The target was a TetR family transcriptional regulator from Burkholderiaceae.

Target sequence: MARWEADARRRLTEAALELFTRQGFAATTTAEIAAAAGLTQRTFFRYFKDKQEVLFGSATVFRERLEQCVVEAPTALSPISAARVALIALSREIEPGRDRLSSRERIIASSPELQEREAAKVRDLSSALSGALTRRGTACSDAELIAQTMLCLFGVAYRQWLKAASKQTLEALFAVNVDDLRQMLNEDVI

Starting minibinder sequence: GLEELEARYEKALVLREKAQGVIKVLEAHPSPGNRKAKKKVERALPKILDEIAILEKQIAAAQ

Structure prediction before any mutation:
């Protein structure tokens, strides 16, 4: 992506998140977003198909990145370890965006329509993780179980990370959640 | 202090969310091994809920 295109997309995203927070998602128009960013509505549509895409336009990139990290994980790793390594890599990549992701989370929470789309995004990530594990040789039923379990733990860590005043990284919170499940399965937690 | 109670409370809520989420995943993939794993996680849940109830009372009393 060219430097000036990255700047325009960033300015549109920042303006949109501010307006969504201040006046609500439904009430905000693409014309208002463009104007607040110092750009035109035509420029907005160059980068985003509609205003939802400001919140969800990166979903394909995240999905493909997760798939890539799983496929590239060392071949000797178990399916659980490959999923864990891939999610750790993803957590490191999204760490710098915590403030933006926190704003995004609040906006999604304010709208049932956006919540439905967020749930669909999570299901797509689970299918992608499962598919990548299957490509590594994991049986489909095991890949689905591992993908859903690991994304469940990752989702809990993600929400913790966005809510907490804590200085802990998403990676550290995810590691704790994996260890907590291991302890429950060994009956050591209680 | 109240800060310590609130930190323990938040930790217990997270543990509940993990346990409930994993139980739902295991329910969606029935097998003898997964039913056994589900029972192990289910045994943790009542103790987590009791801790939450105790902490809620303690936090209310400290306000």

All structures and binding effects were computed, and none was measured.

## Variant 1: positions 41 and 46

Isoleucine in place of the binder's Val41, together with alanine in place of Pro46, was predicted to improve binding. Both positions lay in helix 2. Val41 had only grazed the target's Leu181, Met184 and Leu185, whereas isoleucine, larger by one carbon, settled against this nonpolar patch. Position 46 made no lasting target contact before or after, though alanine generally suits a helix better than proline. Fuller packing, a steadier helix or both could explain the gain. This variant became the current lead, carrying both swaps forward.

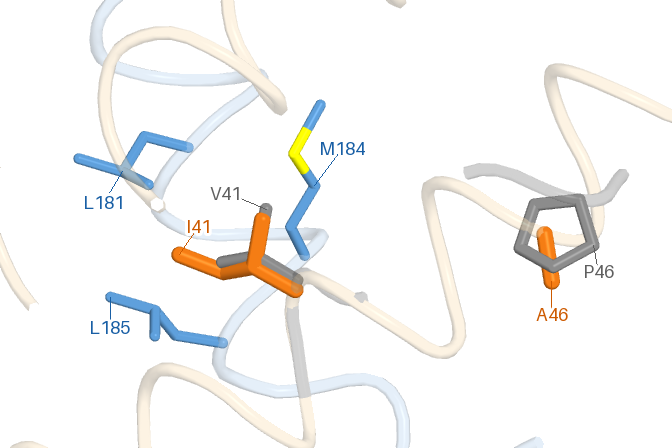
Isoleucine in place of Val41 and alanine in place of Pro46, with old side chains gray, new ones orange, and the target's Leu181, Met184 and Leu185 blue. In every panel, a dashed line is a polar contact in that particular model; the text goes by what most predictions agree on, which may be fewer bonds.

## Variant 2: position 18

With isoleucine in place of Lys18 in helix 1, the design was more likely to bind, by the model. Lysine had lain against the target's Leu153 and Val156 while forming a hydrogen bond to Asn177 and a salt bridge with Asp180. Isoleucine gave up those polar bonds, stayed against Leu153, Val156 and Asn177, and reached Met184. Elsewhere on the binder, Lys11 took over the salt bridge to the target's Asp180, and Leu15 gained contact with its Met184.

A nonpolar side chain probably suited this largely hydrophobic site because it avoided the cost of partly burying a charge. The swap was kept in the current lead.

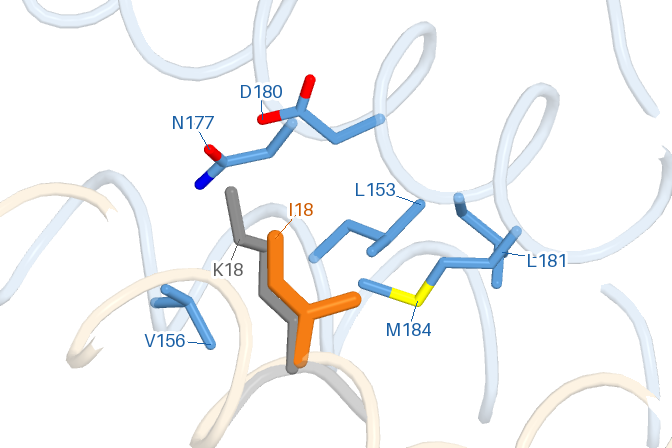
Isoleucine in place of Lys18, with the target's Leu153, Val156, Asn177, Asp180, Leu181 and Met184.

## Variant 3: position 17

Aspartate in place of Glu17 left predicted binding about level with the current lead. The shorter helix 1 side chain still rested on the target's Val156 but lost the salt bridge to Arg159. That ion pair may have been worth little, as is common where water competes for the charges. The swap was not kept.

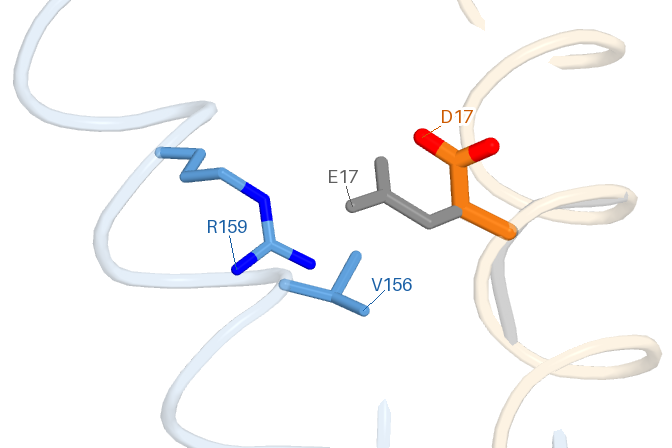
Aspartate in place of Glu17, with the target's Val156 and Arg159.

## Variant 4: positions 17 and 40

Alanine in place of Glu17 and histidine in place of Lys40 were together expected neither to help nor to hurt. Alanine retained contact with the target's Val156, without the bridge to Arg159. In helix 2, Lys40 had touched the target's Leu185 and Glu187 and hydrogen-bonded to the Leu185 backbone; histidine kept only the packing against Leu185. The binder's Ile18 also gained contact with the target's Leu181. Either the lost polar bonds mattered little or other effects offset them. Neither swap was adopted.

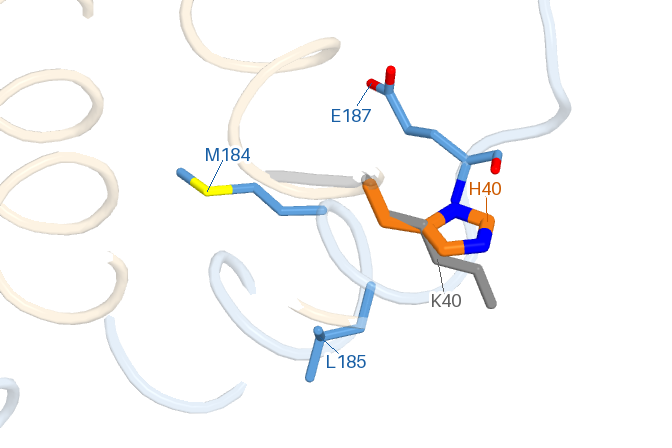
Histidine in place of Lys40, with the target's Met184, Leu185 and Glu187.

## Variant 5: position 15

Lysine in place of Leu15 made little difference to predicted binding. From helix 1, leucine had contacted the target's Asp180, Met184 and Ile190. Lysine lost Ile190 and, despite its positive charge, touched Asp180 without forming a salt bridge. The binder's Lys11 also lost its bridge to that residue. These losses did not explain the level outcome, and the current lead stood.

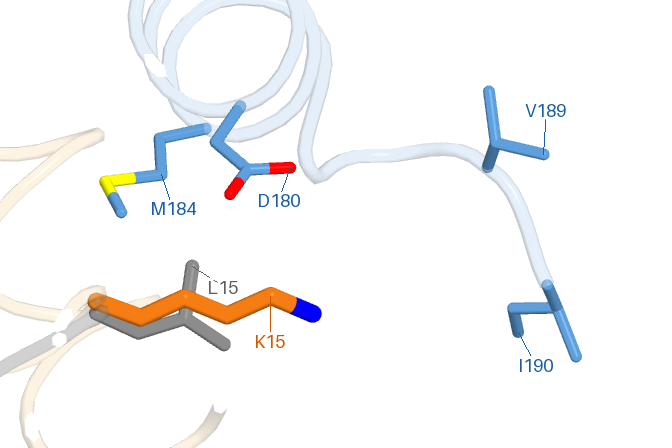
Lysine in place of Leu15, with the target's Asp180, Met184, Val189 and Ile190.

## Variant 6: position 48

By the model, valine in place of Ile48 left the design about as likely to bind. The smaller helix 2 residue no longer reached Ile190 in the target's loop, and the binder's Lys40 and Arg43 lost their contacts with the target's Glu187. This suggested that the loop contributed little. The current lead retained Ile48.

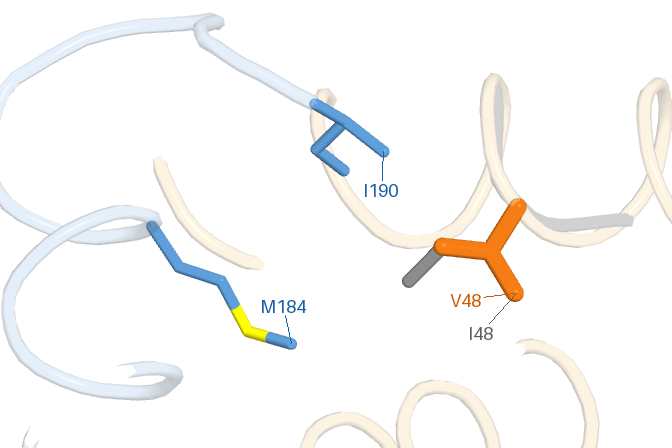
Valine in place of Ile48, with the target's Met184 and Ile190.

## Variant 7: positions 22 and 48

Isoleucine in place of Val22, combined with valine in place of Ile48, was predicted to be neutral. In helix 1, Val22 had rested on the target's Leu181, and isoleucine extended that contact to Thr149 and Cys152. Val48 again fell short of the target's Ile190. Since Val48 alone had been neutral, the extra packing at position 22 seemed to add little. Both swaps were set aside.

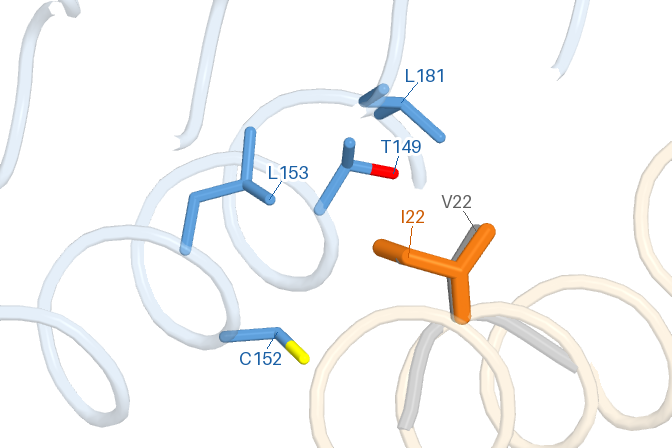
Isoleucine in place of Val22, with the target's Thr149, Cys152, Leu153 and Leu181.

## Variant 8: positions 18 and 37

Tyrosine in place of Ile18, together with arginine in place of Ala37, was predicted to impair binding. Tyrosine kept isoleucine's partners, added the target's Asp180 and Leu181, and hydrogen-bonded to the Leu181 backbone. In helix 2, arginine lay against the target's Leu185, which alanine had only brushed. The binder's Lys40 and Arg43 lost the target's Glu187, though that had happened without penalty in variant 6.

The ring may have crowded its site, or arginine may have brought charge too near a hydrophobic surface. Neither swap was tested alone, and neither was kept.

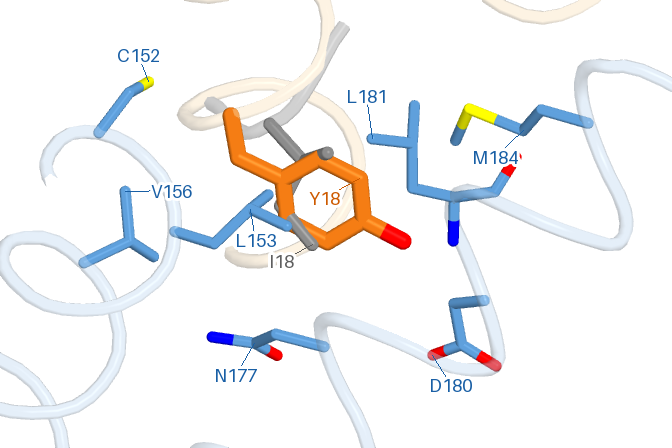
Tyrosine in place of Ile18, with target residues including Leu153, Val156, Asn177, Asp180, Leu181 and Met184.

## Variant 9: position 25

Threonine in place of Val25 was expected to have little effect. Both side chains leaned from helix 1 onto the target's Gln148. Their similar branched shapes probably made them interchangeable beside this polar residue, and the current lead kept valine.

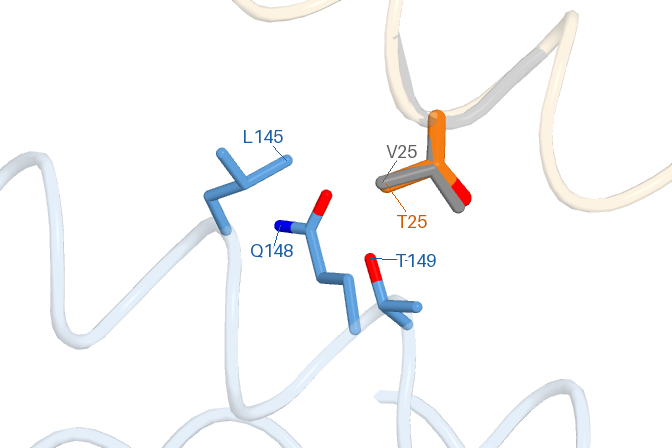
Threonine in place of Val25, with the target's Leu145, Gln148 and Thr149.

## Variant 10: positions 18 and 41

Lysine in place of Ile18 and valine in place of Ile41 were together expected to hurt. Both restored starting residues. Lysine regained its bonds to the target's Asn177 and Asp180 but lost Met184, while valine only skimmed the target's Leu185, where isoleucine had packed. The binder's Lys11 lost its salt bridge, and its Leu15 lost the target's Met184.

The result agreed with variant 2 in favoring nonpolar packing at position 18, although it did not isolate position 41. Both isoleucines stayed in the current lead.

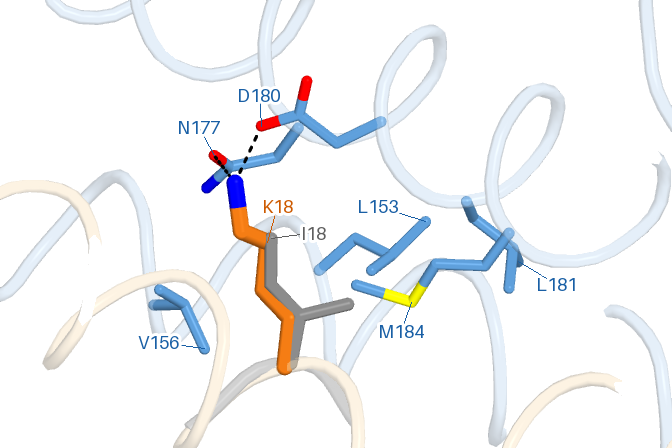
Lysine in place of Ile18, with the target's Leu153, Val156, Asn177, Asp180, Leu181 and Met184.

## Variant 11: position 15

Predicted binding held steady with tyrosine in place of Leu15. The ring contacted the target's Asp180 and Met184 but not Ile190, and the binder's Lys11 lost its salt bridge. Lysine had produced the same pattern here, suggesting that neither lost interaction was essential. The swap was dropped.

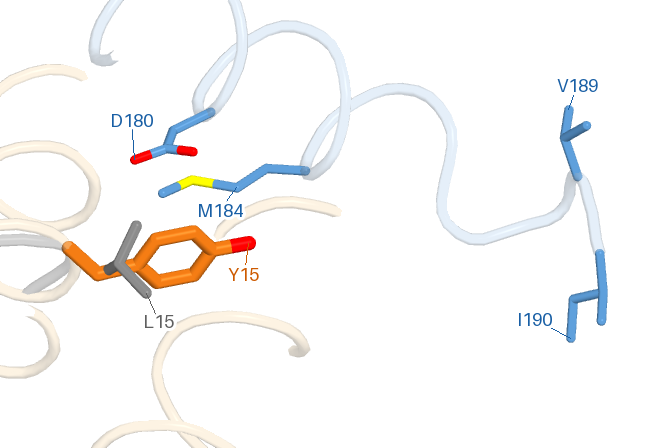
Tyrosine in place of Leu15, with the target's Asp180, Met184, Val189 and Ile190.

## Variant 12: position 34

Phenylalanine in place of Asn34 was predicted neither to improve nor to impair binding. Asparagine, in helix 2, had made only glancing contact with the target's Leu145, whereas the ring packed against it. The hydrophobic pairing was plausible but perhaps too peripheral to matter, or offset by the binder's Lys40 and Arg43 losing the target's Glu187. The current lead was unchanged.

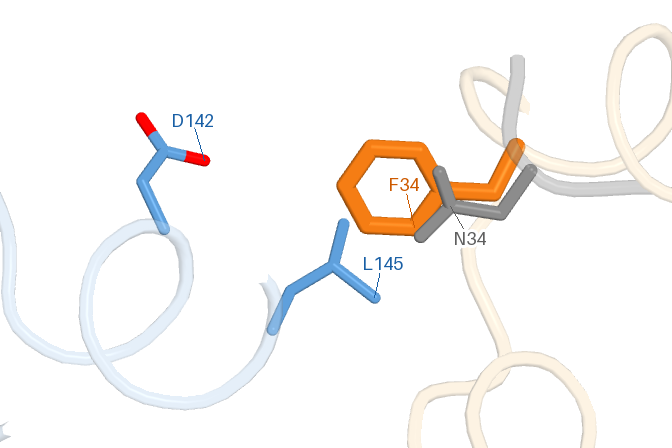
Phenylalanine in place of Asn34, with the target's Asp142 and Leu145.

## Variant 13: positions 15 and 43

With glutamate in place of Leu15 and methionine in place of Arg43, the model rated binding about as likely as before. Glutamate still touched the target's Met184 but lost Ile190 and put a negative charge near Asp180. Methionine, in helix 2, gave up arginine's salt bridge to the target's Glu187 and found no lasting partner. Both changes looked unfavorable, so the contacts did not account for the outcome. Neither was carried forward.

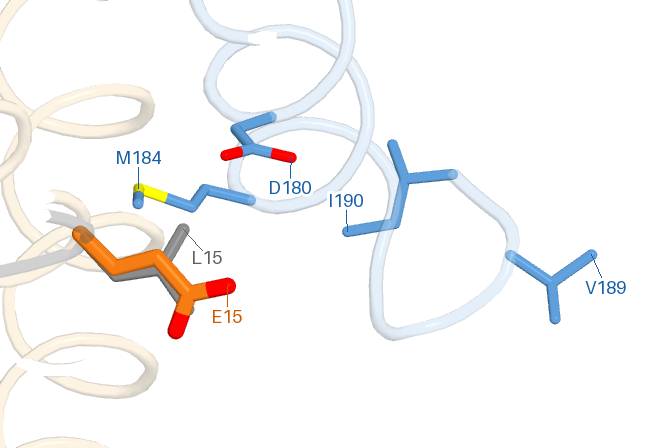
Glutamate in place of Leu15, with the target's Asp180, Met184, Val189 and Ile190.

## Variant 14: positions 15 and 22

Arginine in place of Leu15, paired with leucine in place of Val22, was expected to leave binding much the same. Arginine kept only the contact with the target's Asp180. Leu22, like isoleucine earlier, reached the target's Thr149 and Cys152 as well as Leu181, while the binder's Lys40 lost the target's Glu187. The gains and losses may have cancelled or simply been small, and the current lead stood.

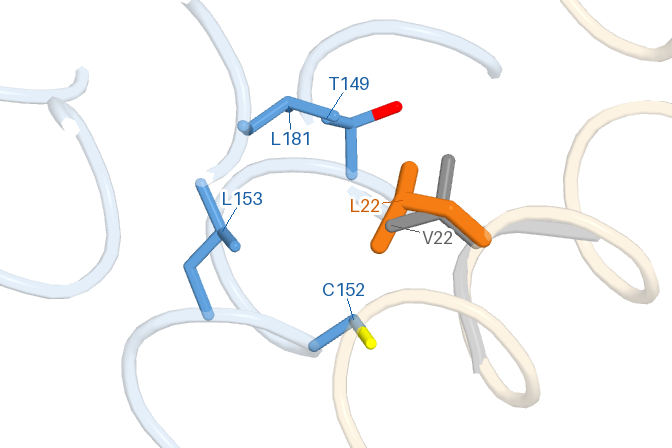
Leucine in place of Val22, with the target's Thr149, Cys152, Leu153 and Leu181.

## Variant 15: position 43

Lysine in place of Arg43 had no appreciable effect on predicted binding. It preserved the positive charge but lost the salt bridge to the target's Glu187 and made no other persistent contact. The bridge again appeared dispensable, and the swap was not kept.

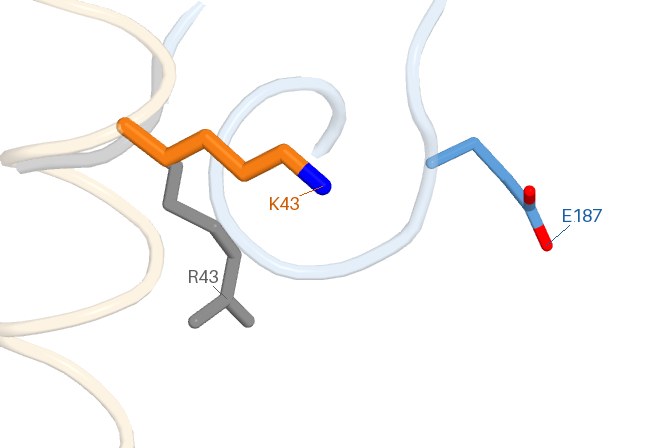
Lysine in place of Arg43, with the target's Glu187.

## The final design

Variant 2 was the best design overall and was predicted to bind far better than the start, with a confidently modelled interface. It carried isoleucine in place of Lys18, isoleucine in place of Val41 and alanine in place of Pro46.

Final sequence: GLEELEARYEKALVLREIAQGVIKVLEAHPSPGNRKAKKKIERALAKILDEIAILEKQIAAAQ

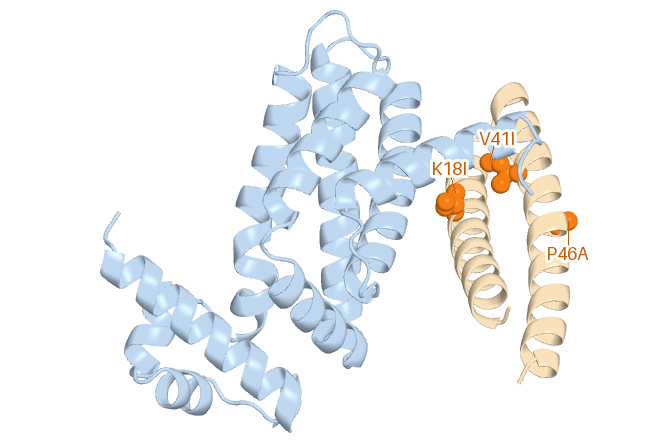
The whole final complex, with the target pale blue, the binder pale orange and the side chains that differ from the start as orange spheres.

## What the predictions favored

The predictions favored medium-sized nonpolar side chains against the target's helical surface around Leu153, Val156, Leu181, Met184 and Leu185. Binder position 18 gave the clearest evidence, with isoleucine preferred over lysine despite lysine's polar bonds. The binder's Ile41, against the target's Leu185, and a helix-friendly Ala46 were favored as a pair.

Other binder positions were more tolerant. Position 15 accepted charged and aromatic residues, position 22 took valine, isoleucine or leucine, and position 25 took valine or threonine. Added bulk at positions 22 and 34 brought no evident gain, and salt bridges to the target's Arg159, Asp180 and Glu187 could each be lost with little predicted cost.

By the model, the things to avoid were lysine at binder position 18 and the combination of tyrosine there with arginine at position 37. A well-fitting hydrophobic residue on the target's nonpolar patch seemed to count for more than simply touching more of the target.